# Nanobody binding to a Nudix hydrolase domain-containing protein

The binder covers a patch of this Nudix hydrolase domain-containing protein where strands bearing aromatic side chains meet loops with glycines and charged residues. Every structure and binding outcome here comes from computation, not experiment.

Target sequence: MSKDIIFKTEEYVFSYRVAGLLVQNGKVLLQRPVGDTGYAIPGGHVALGETNEETLIREFKEEIDVDIKVDKLRWVGEIFFPWGDKPCHQICLFYDVSLTGDINIPLEGTFFGTEQLEGESFKLEFSWVDIKEIETIELYPIEAKQYLYEGLNEVKHFVYKEK

Starting nanobody: DVQLVESGGGLVNPGGSLRLSCAASGRTFSIIRTGWFRQAPGKEREFVVAIYNNGSTNDAVSLEGRFTISRDNAKNTVYLQINSLRPEDTAVYYCASNDYNPPFFFFDADAWRYWGQGTLVTVSS

This is the structural model for those sequences.
């Protein structure tokens, strides 16, 4: 199995992830664990030896069985939040992605997929959310709401700290 | 702080059922999710099931739906119903909770802040 770039030290957890911004008909695809109230942008931990593009293609195939093309880099996030009793220091790069090939998922509403972690499967909910209504949901990182709405052309760098 | 105390463990025959309890005290208003992990001898803690403030649940697929979580908010108590018990379910069962967002990585025991001391479930072989 590929080894995820997540390193647990005595003081910190370091995490390196990528995420894919998949937009169709003004709606962005978001994910959350079944039962959770907070959404995130689909993606996963970069594996040792994979490029960001390779990771994104693998993650979308594993989670919802779709093929994607990875387009340009949009955002670079420094993201800080708790991981148990330690702080997590995460780097996440966000790319525009687009569907290619046969499309096996609904292009609106809610559907389900899975995440594979350490030999176990976990249920994920995926939802197409209208960007004009992005303020009505709990989305992490919170900067994503503004950036999705504004449609900026330049790469954005942000720092998110969970309080 | 939050304190968690498990109870209800014991010896049970294969095919039997057991209900575990997790009583929470302290700053319970801050809890956003509660879950159960288990640890068999010589193994790492593994995720069993979690319940969120909205009542939704998520369980490990490999456990085939035999583990059901529920909550009694009036008693600040979360329950784990274990059905169709098998010898491989023998483990110490731990209750855990979190009070922070975002609540991702719920399957990783290291990502949970508050823990009980555990209750032993033994399924005879």
């Amino acid at each position: 199995m590929s080894k995820d770039i997540i390193f647990k030290t005595e003081e910190y957890v370091f995490s390196y992830r990528v995420a894919g911004l998949l937009v169709q008909n003004g709606k962005v695809l978001l994910q959350r664990p079944v039962g959770d109230t907070g959404y995130a942008i689909p993606g996963g931990h970069v594996a040792l030896g994979e490029t960001n593009e390779e990771t994104l293609i693998r993650e979308f195939k594993e989670e919802i069985d779709v093929d994607i093309k990875v387009d340009k880099l949009r955002w670079v996030g420094e993201i800080f939040f708790p991981w148990g009793d330690k702080p997590c220091h995460q780097i996440c790069l966000f790319y525009d992605v687009s569907l290619t090939g046969d499309i096996n998922i609904p292009l609106e509403g809610t559907f389900f997929g899975t995440e594979q972690l350490e030999g176990e499967s976990f249920k994920l909910e995926f939802s197409w959310v209208d960007i004009k209504e992005i303020e009505t949901i709990e989305l992490y990182p919170i900067e994503a709401k503004q950036y999705l709405y504004e449609g900026l052309n330049e790469v954005k760098h942000f720092v998110y700290k969970e309080k | 702080d939050v304190q968690l105390v498990e109870s209800g463990g014991g010896l049970v025959n294969p095919g039997g059922s057991l209900r575990l309890s997790c009583a929470a005290s302290g700053r319970t208003f801050s809890i956003i999710r509660t879950g159960w992990f288990r640890q068999a001898p010589g193994k790492e803690r593994e995720f069993v099931v979690a319940i969120y403030n909205n009542g939704s649940t998520n369980d490990a697929v490999s456990l085939e739906g035999r583990f059901t979580i529920s909550r009694d908010n009036a008693k600040n108590t979360v329950y784990l119903q274990i059905n169709s018990l098998r010898p491989e379910d023998t483990a110490v069962y731990y209750c855990a909770s979190n009070d922070y967002n975002p609540p991702f990585f719920f399957f990783d025991a290291d990502a949970w802040r508050y823990w009980g001391q555990g209750t032993l479930v033994t399924v005879s072989s």

The binder's CDR3 loop lies across target Pro33, Phe81 and Trp83 and reaches Lys8. CDR2 and nearby framework residues meet the target loops around Gly35 and Phe122. Each variant is built on the baseline, the best design so far, and compared with it.

## CDR3 and CDR2 across the target's strands and loops

Given Y100T and D110M, the variant is expected to bind less well than the baseline. Thr100 still touches target Pro82 but lacks tyrosine's hydrogen bond to the Gly84 backbone. Met110 rests against target Lys8 and Lys86, without aspartate's salt bridge to Lys8. Either polar loss could be responsible.

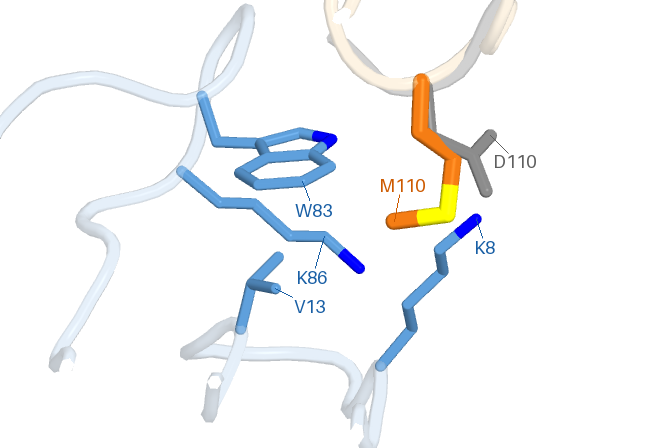
D110M beside target Lys8, Trp83 and Lys86, with the old side chain gray, the new one orange and target residues blue. Dashes in these pictures mark polar contacts in a single prediction; the text counts only contacts that most of the models share.

For Y52F, N54G and F104M, the prediction is that binding holds. Phe52 keeps tyrosine's contacts with target Gly35 and Asp36, suggesting that the hydroxyl is dispensable, and Gly54 gives up only marginal contact. Met104 stays on target Pro33, exchanging Ala40 for Gln31, Arg32 and Leu124. Ties, like losses, are not carried forward.

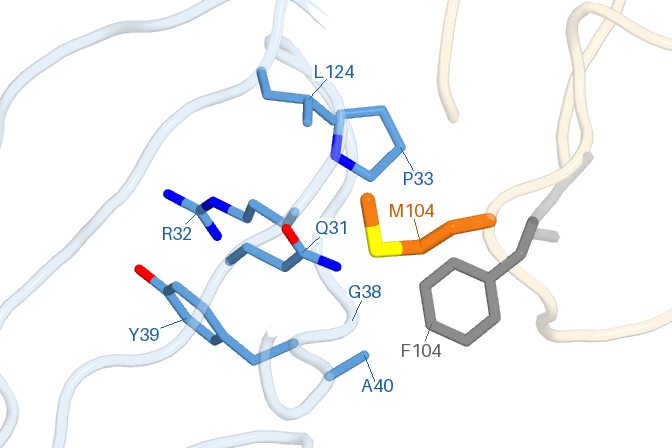
F104M with target Gln31, Arg32, Pro33, Ala40 and Leu124.

After N101K and F105Y, predicted affinity is on a par with the baseline. Position 101 shifts from target Tyr140 to Glu162. Tyr105 keeps its ring against target His45, Phe81 and Trp83 and adds a hydrogen bond to Gln90, though packing lost at binder Pro102 and Phe104 may offset this.

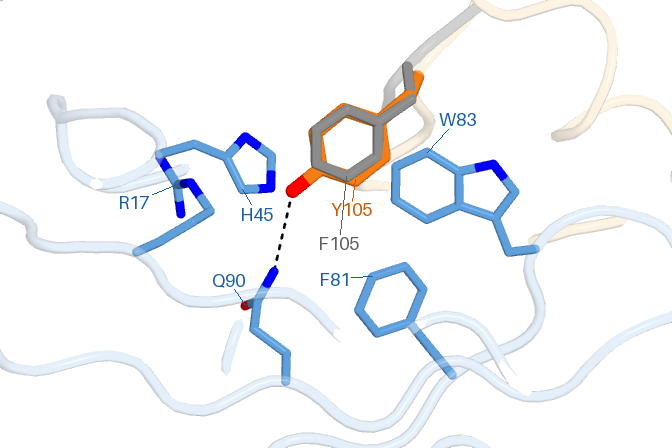
F105Y among target His45, Phe81, Trp83 and Gln90.

Together, N58R and P102K strongly disfavor modelled binding. Arg58 keeps the hydrogen bond to the target's Lys123 backbone and adds a salt bridge to Glu115, while binder Asp59 loses its own to Lys123. Lys102 leaves target Phe81 for Tyr140 and Glu162. The new polar contacts may not repay the loss of a loop-stiffening proline.

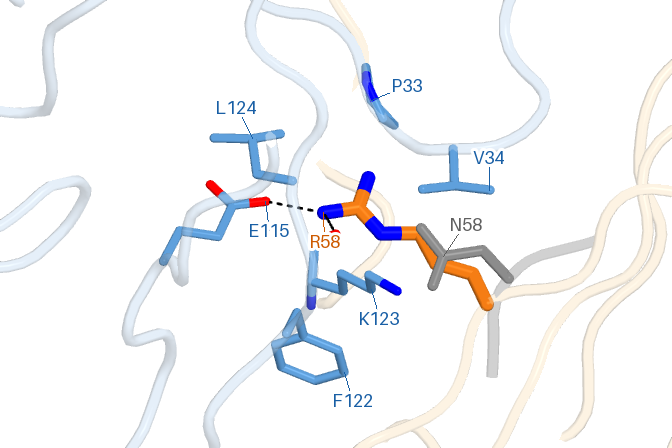
N58R near target Pro33, Val34, Glu115 and Lys123.

Computed binding after Y52R and P102W remains comparable. Arg52 forms salt bridges with target Asp36 and Glu138, and Trp102 extends from target Phe81 to Tyr140 and Pro141, so proline is not essential here. Binder Asn58 and Asp59, however, lose their polar links to target Lys123, perhaps cancelling the gains.

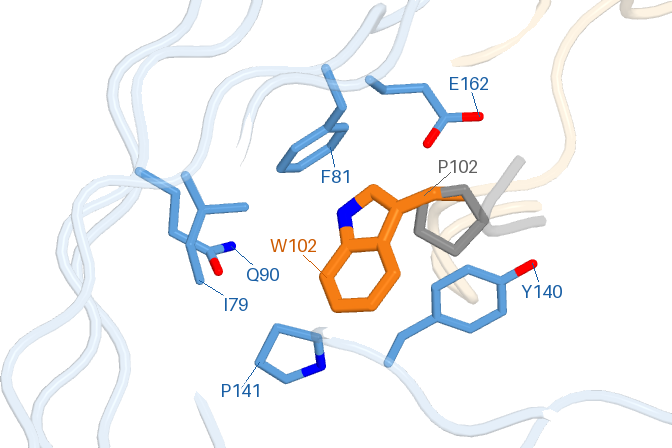
P102W beside target Phe81, Tyr140 and Pro141.

With S56F and N101R, the variant is expected to fall short of the baseline. Phe56 reaches only target Gly35, as serine does. Arg101 gains a salt bridge to target Glu138 and a hydrogen bond to Tyr140. The cost may lie elsewhere, as binder Asp59 parts from target Lys123 and binder Phe105 from target Phe81.

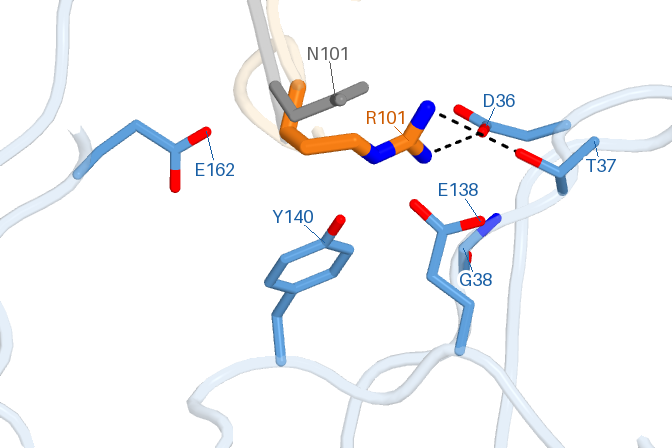
N101R with target Glu138, Tyr140 and Glu162.

For F104Y, D108G and D110P, predicted binding worsens sharply. The variant cannot be placed reliably on the target, so its contacts are unknown. It removes both aspartates that pair with target Lys8, and glycine and proline could also reshape CDR3, but no single replacement can be blamed.

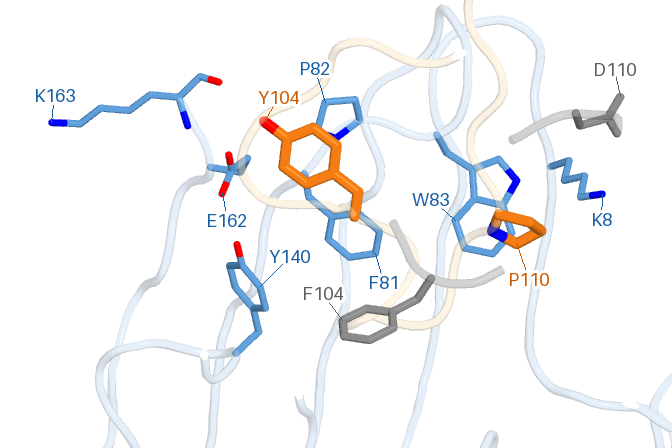
F104Y and D110P laid onto the baseline's pose, with target Lys8, Phe81, Trp83 and Tyr140.

After F105Y and F106Y, the binder shows about the same computed affinity. Both rings keep their packing, with Tyr105 hydrogen bonding to target Gln90 and Tyr106 to the target's Lys123 backbone. Binder Asn58 loses its bond to that backbone, so the change may partly swap one interaction for another.

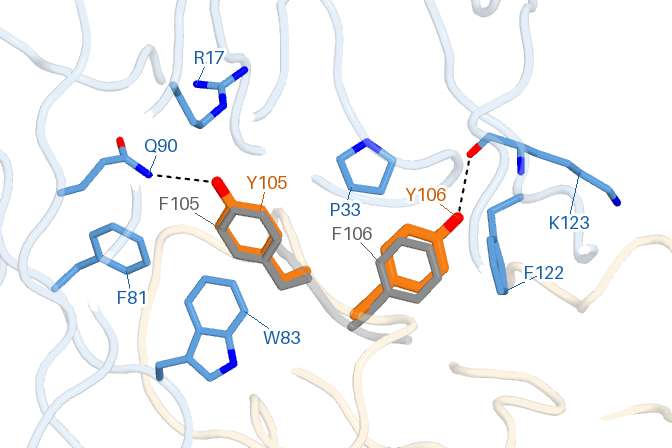
F105Y and F106Y with target Pro33, Trp83, Gln90, Phe122 and Lys123.

## The target's Phe122 loop and Lys8 edge

The combination of D59E, Y100N and F107W has a neutral predicted effect on binding. Glu59 fails to keep the salt bridge to target Lys123, and Asn100 loses the bond to target Gly84 and only grazes Pro82. Trp107 adds target Glu115 to its Leu117 and Phe122 contacts, which may compensate.

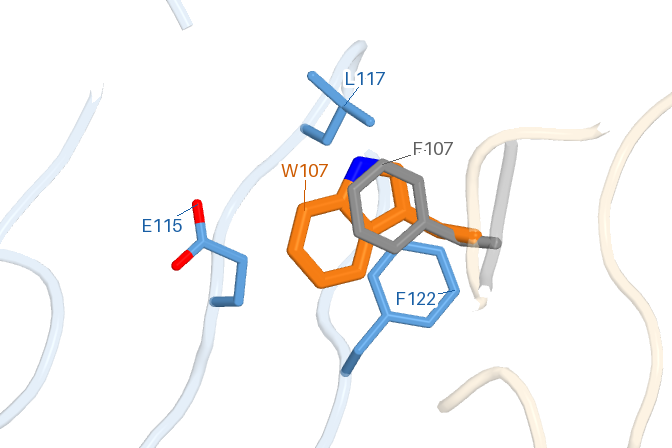
F107W beside target Glu115, Leu117 and Phe122.

Modelled binding deteriorates after Y52T and D110Q. The short Thr52 scarcely reaches target Gly35, whereas the ring covers both Gly35 and Asp36. Gln110 still touches target Lys8 but has no charge to pair with it. Both losses are plausible causes.

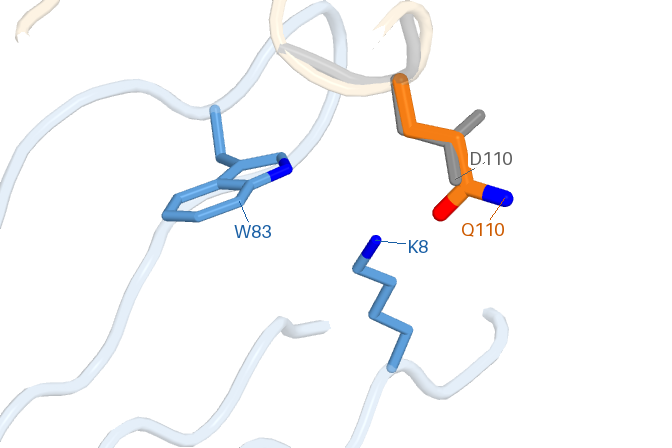
D110Q with target Lys8 and Trp83.

Given N58V and F107M, binding is expected to be weaker than the baseline's. Met107 retains contact with target Leu117 and Phe122. Val58 loses contact with target Val34 and cannot hydrogen bond through its side chain to the Lys123 backbone, and binder Asp59 loses its salt bridge. The contacts point toward position 58 without proving it responsible.

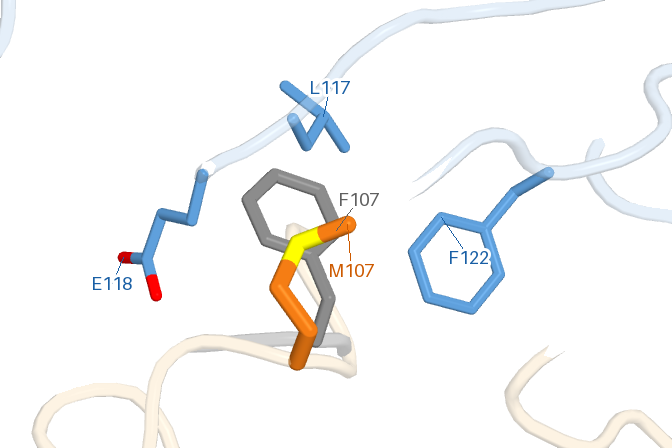
F107M near target Leu117, Glu118 and Phe122.

For Y52F, F105Y and F107G, the prediction is that binding improves, and all three enter the baseline. Phe52 still covers target Gly35 and Asp36, and Tyr105 still meets target His45, Phe81 and Trp83. Gly107 gives up target Leu117 and only brushes Phe122. The contacts do not explain the gain, though glycine might let CDR3 settle with less strain.

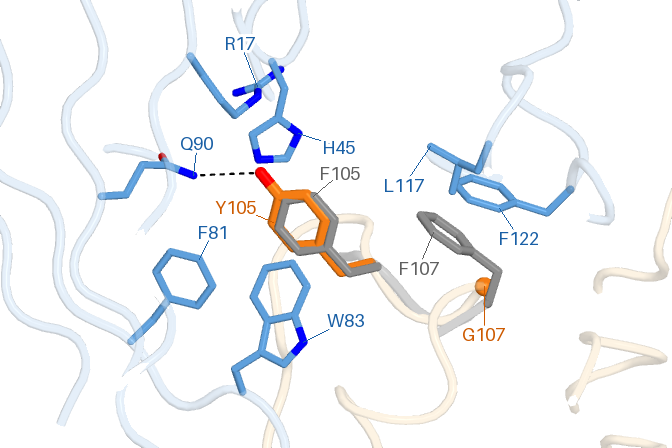
F105Y and F107G with target His45, Phe81, Trp83, Leu117 and Phe122.

## The middle of CDR3 and its CDR2 neighbors

After Y100L, P103W and G107I, the binder shows a predicted loss of affinity. Leu100 lacks the hydrogen bond to target Gly84, while Trp103 spreads from target Phe81 onto Tyr140 and Pro141. Ile107 meets target Leu117, Glu120 and Phe122, but binder Phe47 leaves Phe122. The added bulk may displace useful contacts.

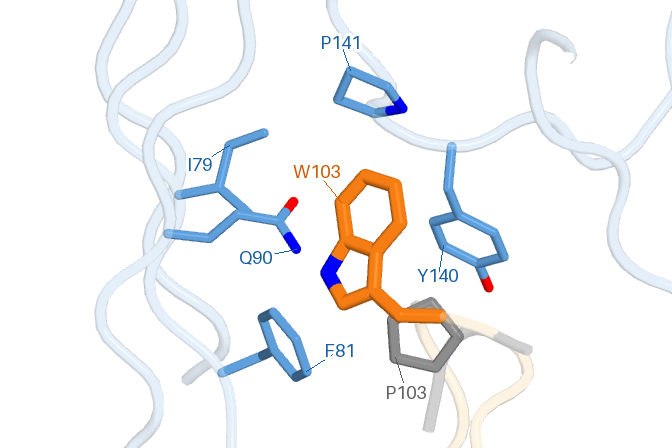
P103W beside target Phe81, Tyr140 and Pro141.

Within CDR3, N101R and F106L favor modelled binding, and both are carried forward. Asn101 only skims target Asp36, Glu138 and Tyr140, whereas the longer, positive arginine forms a salt bridge with Glu138. Leu106 preserves the packing against target Pro33 and Phe122. The bridge may help, but N101R fares worse alongside S56F, so any benefit seems to depend on context.

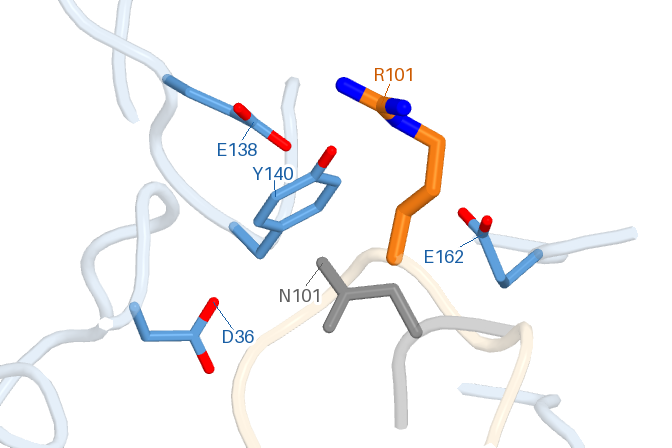
N101R among target Asp36, Glu138, Tyr140 and Glu162.

Computed binding stays about level after D59E and D108N. Glu59 loses the salt bridge to target Lys123, and Asn108 loses the one to target Lys8 while remaining against Trp83. These bridges appear dispensable here, the latter perhaps because binder Asp110 still supplies a negative charge nearby. The baseline is unchanged.

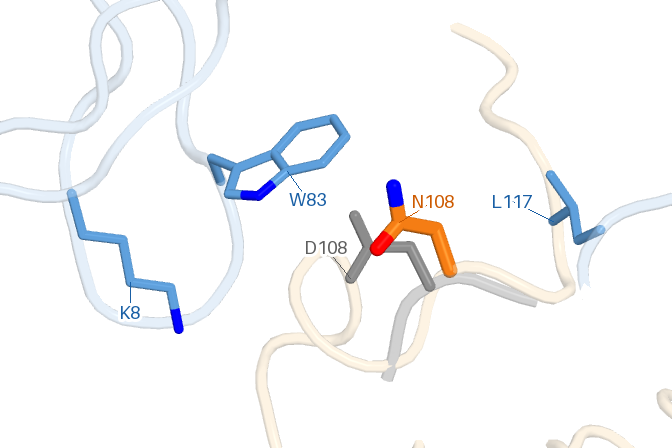
D108N with target Lys8, Trp83 and Leu117.

Given L106I and G107L, the variant is expected to bind more weakly than the baseline. Ile106, branched closer to the backbone, keeps target Phe122 but loses Pro33. Leu107 lies against target Leu117, Glu120, Ser121 and Phe122, and binder Phe47 again leaves Phe122. As with Ile107, a side chain here may crowd out that framework contact.

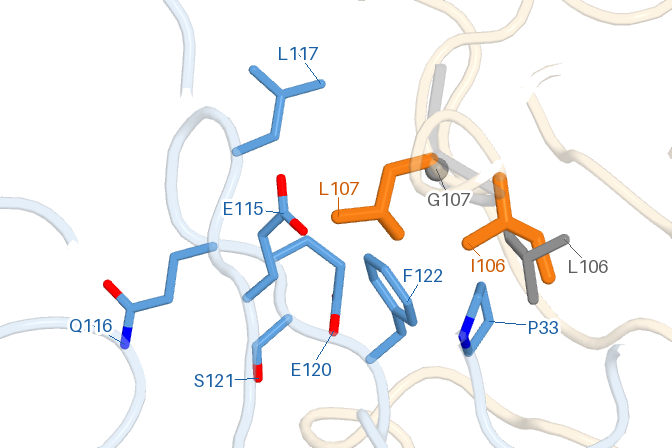
G107L and L106I near target Pro33, Leu117, Glu120 and Phe122.

For S56G and P103I, predicted binding improves, and both are kept. Gly56 has less contact with target Gly35 than serine does. Ile103 lightly touches target Pro33 and Asp36, where the baseline's proline has no stable contact. The benefit may be indirect: binder Asn54 gains a hydrogen bond to the target's Gly35 backbone, and binder Tyr105 gains contact with target Phe81.

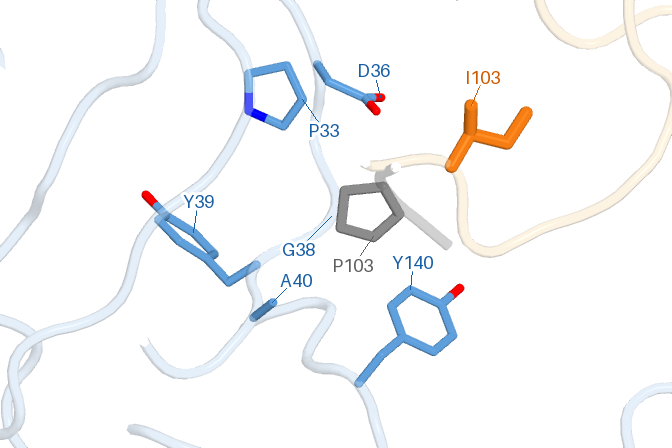
P103I with target Pro33, Asp36 and Tyr140.

## The whole interface

The best design carries Y52F, S56G, N101R, P103I, F105Y, F106L and F107G. It is predicted to bind far better than the starting nanobody, with a confidently modelled interface.

Final sequence: DVQLVESGGGLVNPGGSLRLSCAASGRTFSIIRTGWFRQAPGKEREFVVAIFNNGGTNDAVSLEGRFTISRDNAKNTVYLQINSLRPEDTAVYYCASNDYRPIFYLGDADAWRYWGQGTLVTVSS

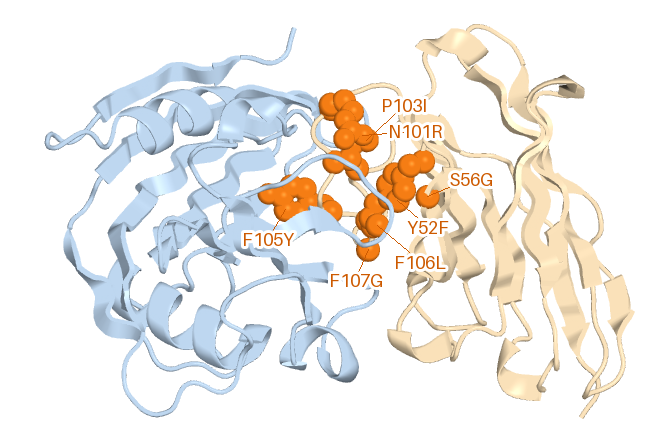
The final complex, with the target pale blue, the binder pale orange and side chains that differ from the start as orange spheres.

The predictions favor a hydrophobic center in CDR3: Phe104 against target Pro33 and Tyr140, Tyr105 against target Phe81 and Trp83, and Leu106 between target Pro33 and Phe122. Around it they favor complementary charges, with Arg101 facing target Asp36 and Glu138 and Asp110 facing target Lys8. The best design also keeps a ring at binder position 52 over target Gly35, and hydrogen bonds from Asn54, Asn58 and Tyr100 to the target backbone. Glycine appears to suit binder positions 56 and 107, despite making little contact.

The predictions argue against replacing binder Asn58 or Asp110, since every variant that does so fares worse, and against putting a branched hydrophobic side chain in place of Gly107. Binder Asp59 and Asp108 seem to tolerate conservative changes. Because the replacements come in groups, each of these single-position preferences remains an inference.